# Substitutions in a minibinder against 4a-hydroxytetrahydrobiopterin dehydratase

The target was 4a-hydroxytetrahydrobiopterin dehydratase.

Target sequence: MRTVSRRLLSTTARLLTEEQRRQLPSAWKAVDGRDAIQRQFVFQDFNTAFGFMTRVALLAETMNHHPEWFNVYNRVDITLTTHDCKGLSTNDLAMANAIDKFAEAHV

Starting minibinder: MDLTQDELFIEIAKLLKEIFPSYILKTKTSEEGYEIIIESEYSSNYIFFKKGDEEDKEKMKKLKKTLSKDLSEHKKALQ

Here is the predicted structure of the unmutated complex.
Amino acid sequence: MRTVSRRLLSTTARLLTEEQRRQLPSAWKAVDGRDAIQRQFVFQDFNTAFGFMTRVALLAETMNHHPEWFNVYNRVDITLTTHDCKGLSTNDLAMANAIDKFAEAHV
Amino acid sequence: MDLTQDELFIEIAKLLKEIFPSYILKTKTSEEGYEIIIESEYSSNYIFFKKGDEEDKEKMKKLKKTLSKDLSEHKKALQ
């Protein structure tokens, strides 16, 4: 018999506790009027920005958790929130950390 | 190196469908160029490449290479 409890936890995200909110990466800023965080990324050119977006898109499919994002040329604006709980969840925290690592690899 | 711009566009669209499977991918070819729209409920991205333009053909080659590399690296990381 296999246990899948850790897998299911990632698909049933709940609002972050106050302790978990203190763990949010500092480069991500609170969105005024929403329980959401956002960060702007600027790369050398379009191809570099889109390569970064590709890594984020692939992670989003693995997590079944998709960001709100916008791309113009070399800029990518990413907003993280969880619609199901109308705020920040553990999925947003995990994704913010992974996205930061992707950006470091492409910068 | 021997791919035409039309062939590059087809390959790019195939790669994007693998990378963005939860998105609606809309593609259009016209006399002016190649258009790609990647849409979801919360996002919309627009890409355009001018047809018959050498600079844009080079951008398409680079994009194909980047998408292929990132997809391959992602698949390796899942193993």

All structures and binding outcomes described here were predicted by computation, and none was measured.

## I19T

Replacing binder Ile19 with threonine lowered predicted affinity relative to the starting design, the first incumbent. From helix 1, the isoleucine had rested against target Thr54 and Leu58, whereas the mutant could not be placed reliably. The smaller, more polar threonine probably covered this largely nonpolar patch less well, and it was not kept.

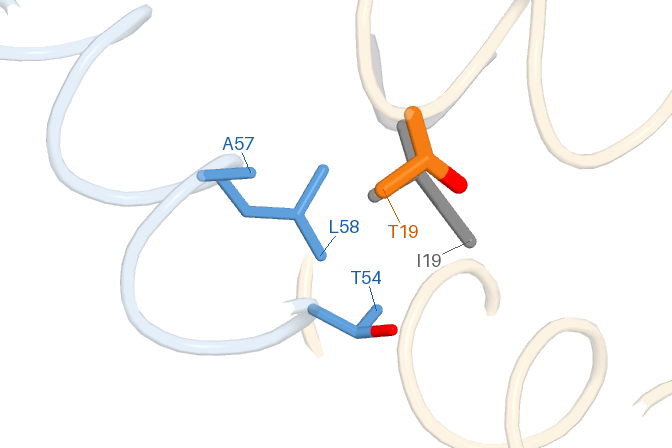
I19T beside target Thr54, Ala57 and Leu58, with the old side chain in gray, the new one in orange and target residues in blue. Only one of the repeated predictions is pictured each time, with dashes for its possible hydrogen bonds; a bond that most other predictions lack is treated as absent in the text.

## L16Q+H74E

The double mutant L16Q+H74E was far less likely to bind, by the model, and was discarded. Binder Leu16 in helix 1 had contacted target Phe50, and binder His74 in helix 2 had lain against target Leu58. No dependable binding geometry emerged for the mutant. Both substitutions put strongly polar groups at hydrophobic contacts, a plausible cost, but this mutant could not separate their effects.

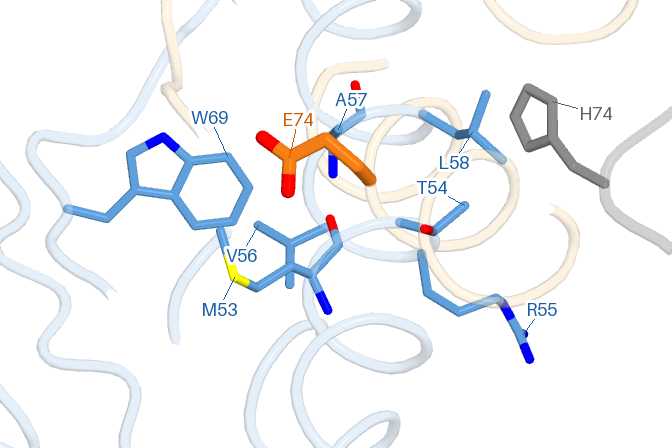
H74E, with the mutant overlaid on the incumbent's pose, near target residues including Thr54, Arg55 and Leu58.

## Y42K

Computed binding was essentially unchanged by Y42K, in a binder loop. The tyrosine had leaned on target Glu68; lysine kept that contact and formed a salt bridge there, but also approached the like charge of target Arg34. Elsewhere, the binder gained contacts with target Phe46 and Asn71 while losing polar interactions with Asn47, Arg55 and Trp69. These changes may have offset one another, and the incumbent stayed.

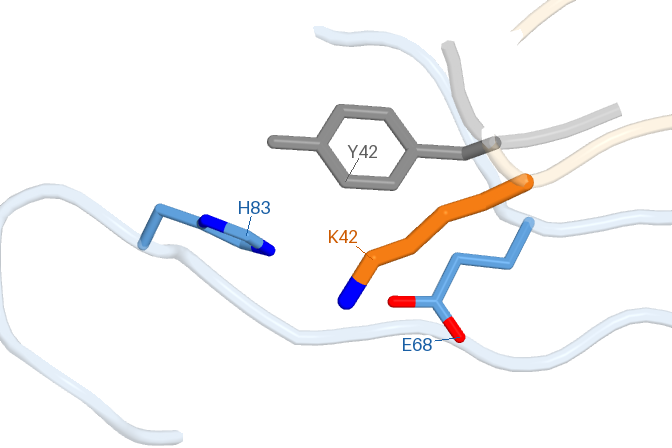
Y42K with target Glu68 and His83.

## H74F

The helix 2 substitution H74F was predicted to destabilize the complex and was not adopted. Histidine had touched target Leu58, but with phenylalanine the binder's placement became uncertain. A hydrophobic ring would ordinarily suit a leucine neighbor, so the result suggested that histidine's particular size or polarity mattered.

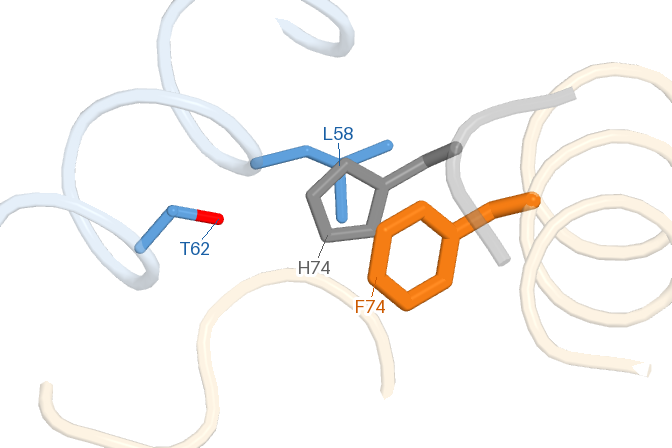
H74F near target Leu58 and Thr62.

## Y42F

With Y42F, predicted affinity stayed about level. Phenylalanine preserved the binder loop's contact with target Glu68 and also reached target His83. The tyrosine hydroxyl therefore seemed dispensable, although the added contact brought no clear advantage, and the starting design remained the incumbent.

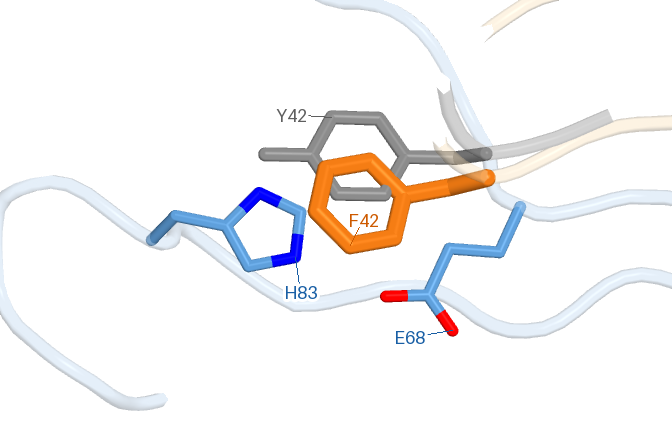
Y42F beside target Glu68 and His83.

## Y42K+K59E

The modelled interface improved greatly with Y42K+K59E, which became the incumbent. In binder helix 2, Lys59 had made no persistent target contact, whereas Glu59 lay against target Phe46 and hydrogen-bonded to the backbone of target Asn47. Binder Lys42 touched target Glu68, as tyrosine had, and sat near target Arg34. Binder Ile38 and Asn45 gained contact with target Trp69, and Asn45 also with target Asn71, while binder Ser43 lost a hydrogen bond to Trp69.

Because Y42K alone had been neutral, the gain probably came from K59E, by itself or in concert with Lys42. A carboxylate can accept a hydrogen bond from a backbone amide, which a lysine side chain cannot.

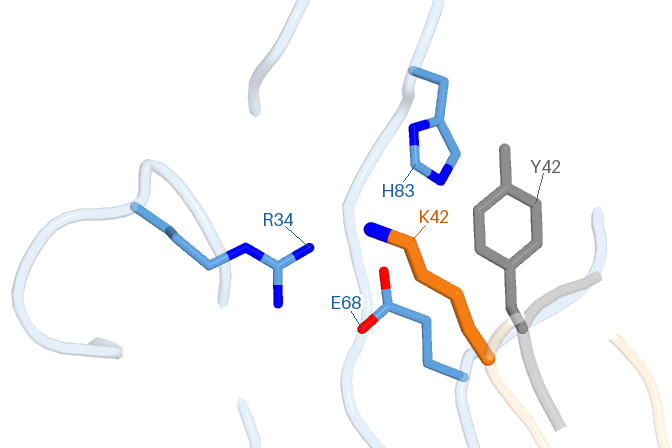
Y42K with target Arg34, Glu68 and His83.

## E59M+K62D

Computed binding fell sharply when E59M+K62D was introduced into helix 2 of the new incumbent. Binder Met59 still met target Phe46 but lacked glutamate's hydrogen bond to the target Asn47 backbone. Binder Lys62 had bonded to Asn47 through its own backbone, whereas Asp62 only grazed that residue. Binder Ile38 and Asn45 also lost contact with target Trp69. Weaker polar anchoring around Asn47 was a likely cause, though neither substitution was tested alone. Both were dropped.

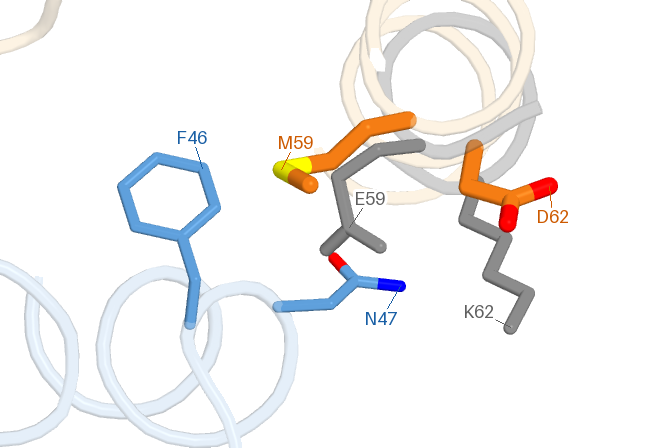
E59M+K62D beside target Phe46 and Asn47.

## K42Y+N45M

Restoring the loop tyrosine and placing methionine in strand 3, K42Y+N45M, gave lower predicted affinity, so the incumbent stood. Binder Tyr42 contacted target Glu68 and His83 and removed the positive charge near target Arg34. Binder Met45 retained asparagine's contacts with target Trp69 and Asn71 and added Met53. However, binder Leu67 parted from target Phe50 and Thr54, and binder Ile38 from Trp69. The local gains may thus have come at the expense of packing elsewhere.

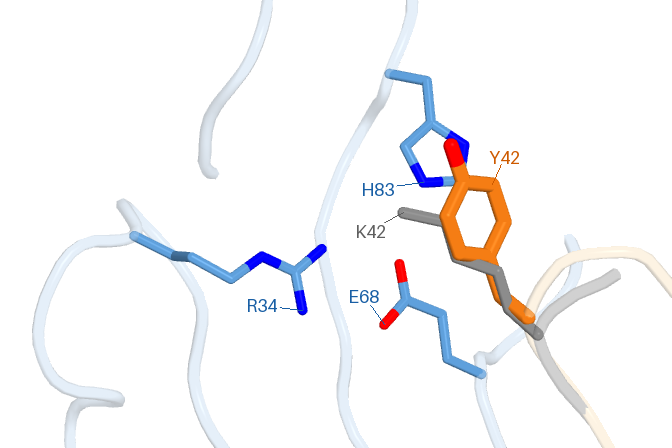
K42Y near target Arg34, Glu68 and His83.

## D70N

D70N, in helix 2, was predicted to stabilize the complex and was carried forward into the incumbent. Binder Asp70 had touched target Thr54 and formed a salt bridge with target Arg55. Asparagine stayed against Arg55 and hydrogen-bonded to Thr54 and the backbone of target Gly51. Its amide can donate hydrogen bonds, unlike a carboxylate, which may have outweighed the lost charge pair.

Elsewhere, binder Phe20 reached target Thr54 and binder Asn45 hydrogen-bonded to target Asn71. Binder Tyr23, Ile38 and Ser43 lost interactions with target His66, Trp69 and Pro67, respectively.

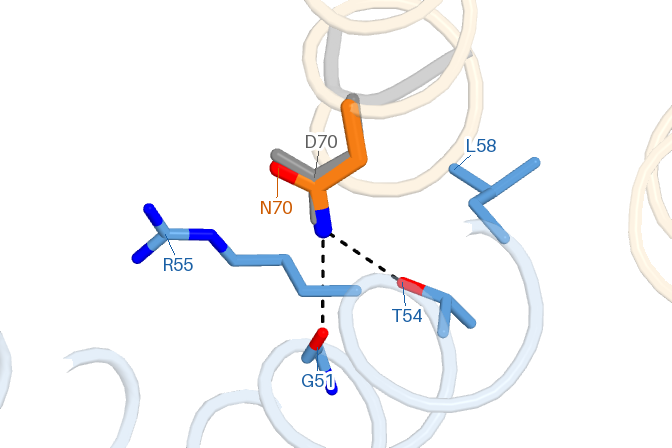
D70N with target Gly51, Thr54, Arg55 and Leu58.

## N45A

By the model, the strand 3 mutant N45A was about as likely to bind as the incumbent, which was retained. Alanine gave up the hydrogen bond to target Asn71 but touched both that residue and target Trp69. Binder Ser43 and Ser44 gained hydrogen bonds to the target backbone at Pro67 and Trp69, respectively, and binder Ile38 returned to Trp69. These adjustments may have compensated for the missing amide.

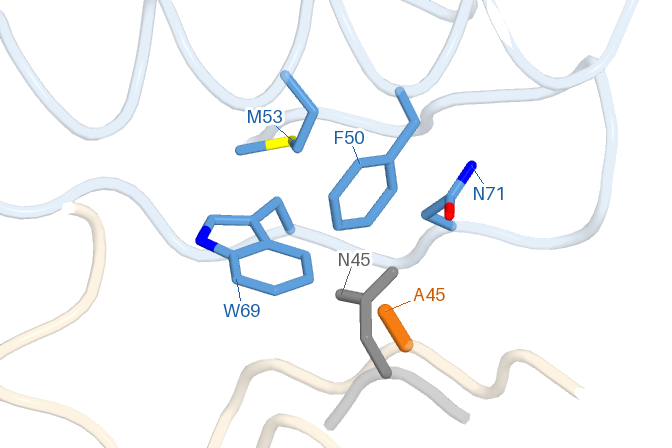
N45A among target Phe50, Met53, Trp69 and Asn71.

## K42N+N45I

The modelled interface deteriorated with K42N+N45I, and neither substitution was kept. In the incumbent, binder Lys42 contacted target Glu68 and hydrogen-bonded to target His83; Asn42 reached only Glu68. At binder position 45, isoleucine exchanged the hydrogen bond to target Asn71 for contacts with target Phe50 and Met53, while binder Ile38 lost its hold on Phe50. As with Met45, a bulky nonpolar residue may have disturbed nearby packing, but in both cases position 42 had changed too.

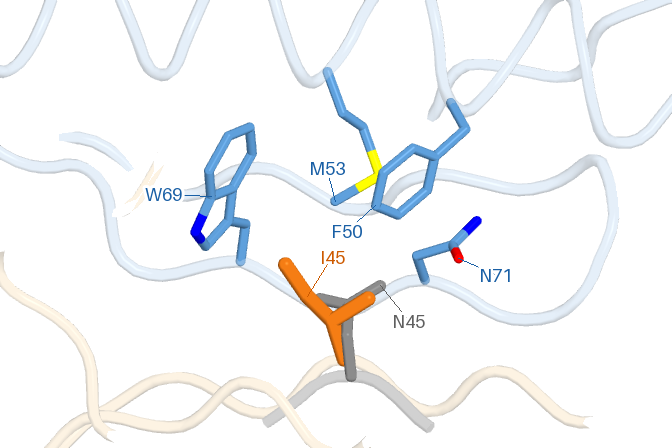
N45I among target Phe50, Met53, Trp69 and Asn71.

## H74M

Predicted affinity was much lower for H74M, which was set aside. The histidine had met target Leu58, but the mutant yielded no trustworthy arrangement of the complex, leaving no contacts to explain the loss. Taken with H74F, this suggested that hydrophobicity alone could not replace histidine at this end of helix 2.

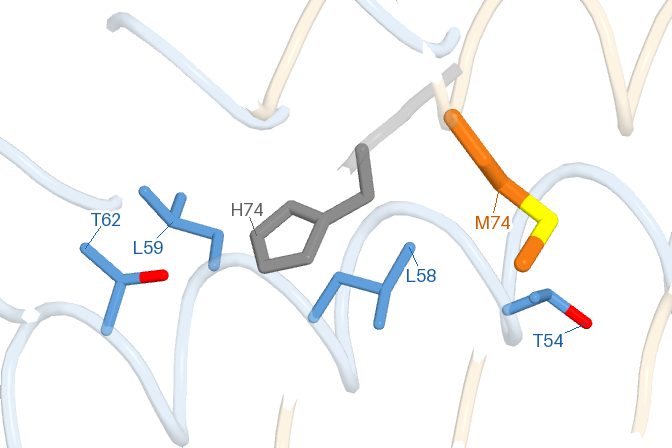
H74M near target Thr54, Leu58, Leu59 and Thr62.

## E41D

Shortening an acidic loop residue through E41D made no appreciable difference to computed binding, and the incumbent was unchanged. Neither glutamate nor aspartate at binder position 41 engaged the target consistently, so a substitution that preserved the charge presumably had little to disturb.

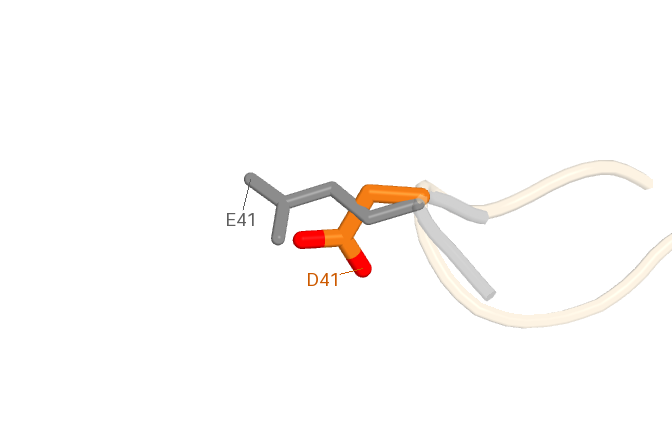
E41D, with no target residue near enough to be drawn.

## P21K

The loop substitution P21K left the predicted stability of the complex about the same and was not taken forward. Binder Pro21 had rested on target Glu61, which lysine only brushed. The backbone of neighboring binder Ser22 gained a hydrogen bond to Glu61, perhaps making up the difference. Despite their opposite charges, the lysine and glutamate formed no salt bridge.

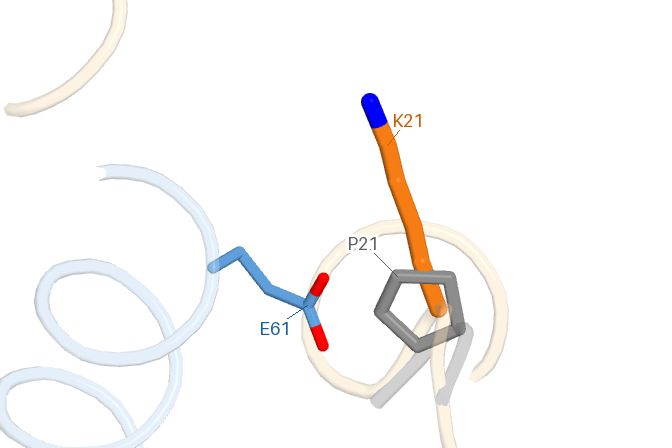
P21K beside target Glu61.

## H74E

On its own, H74E drove computed binding down steeply, and the incumbent held. Binder Glu74 maintained histidine's contact with target Leu58 and added a hydrogen bond to target Thr62. Binder Leu63 gained contact with target Phe46, while binder Asn70 lost contact with target Arg55. These modest changes did not readily explain so large a drop, although holding a carboxylate against leucine may have carried a desolvation cost. The result showed that H74E could have sufficed for the earlier loss with L16Q+H74E, leaving the effect of L16Q unknown.

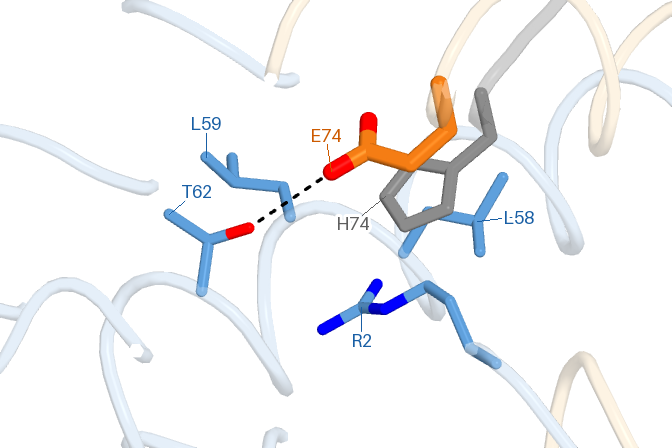
H74E with target Arg2, Leu58, Leu59 and Thr62.

## S43P

Introducing proline into strand 3 with S43P made binding less likely in the model, and the mutant was rejected. Binder Ser43 had lain against target Trp69 and hydrogen-bonded to its backbone, whereas proline made no lasting target contact. Proline lacks both a hydroxyl and a backbone amide hydrogen and fits poorly into most strands, any of which could have contributed.

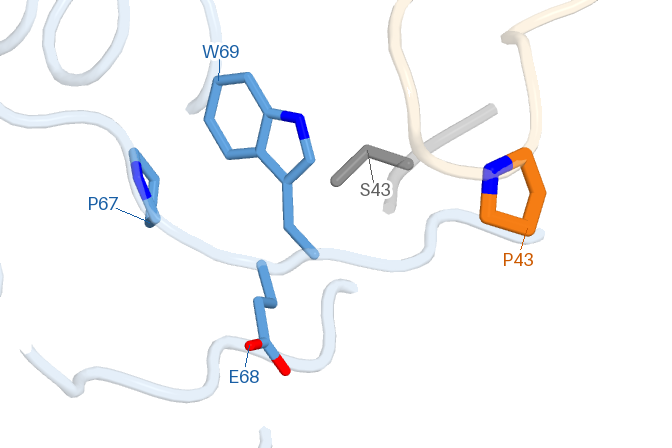
S43P near target Pro67, Glu68 and Trp69.

## Y42K+K59E+D70N

The best design overall carried Y42K+K59E+D70N. Its interface was modelled with confidence, and its predicted binding was far better than that of the starting design.

Final sequence: MDLTQDELFIEIAKLLKEIFPSYILKTKTSEEGYEIIIESEKSSNYIFFKKGDEEDKEEMKKLKKTLSKNLSEHKKALQ

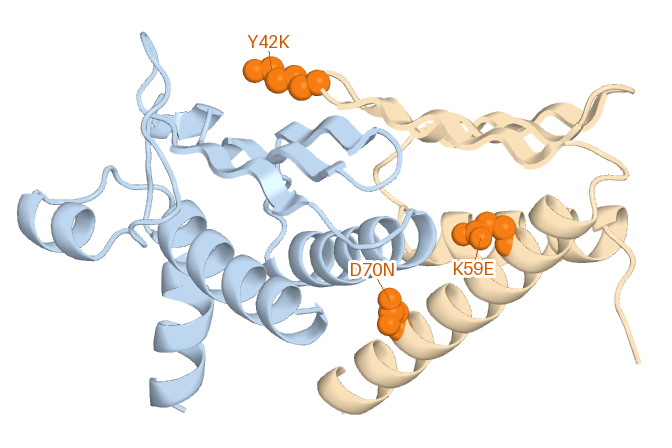
The whole final complex, with the target in pale blue, the binder in pale orange and the side chains of Y42K+K59E+D70N as orange spheres.

The predictions favored a binder that covered the target's helical face with hydrophobic side chains. Binder Leu16, Phe20, Ile38, Ile47, Leu63 and Leu67 gathered around target Phe50, although their individual contributions were not isolated. Target Leu58 was met by binder Ile19, which was preferred to threonine, and by binder His74, which was preferred to phenylalanine, methionine and glutamate.

Around this core, the predictions favored hydrogen-bonding residues: asparagine at binder position 70, facing target Gly51 and Thr54, and serine at position 43, facing target Trp69. Binder Ser22, Tyr23 and Thr66 added hydrogen bonds to target Glu61, Trp69 and Asn47, respectively. Glutamate at binder position 59 was favored alongside Lys42, though its contacts with target Phe46 and Asn47 were not among those of the final model.

Binder positions 21 and 41 tolerated the substitutions tried, position 42 accepted tyrosine, phenylalanine or lysine in the starting design, and position 45 accepted alanine. The predictions argued against replacing His74, placing threonine at 19 or introducing proline at 43. With less certainty, because the substitutions came in pairs, they also disfavored bulky nonpolar residues at 45 and the loss of hydrogen bonds around target Asn47.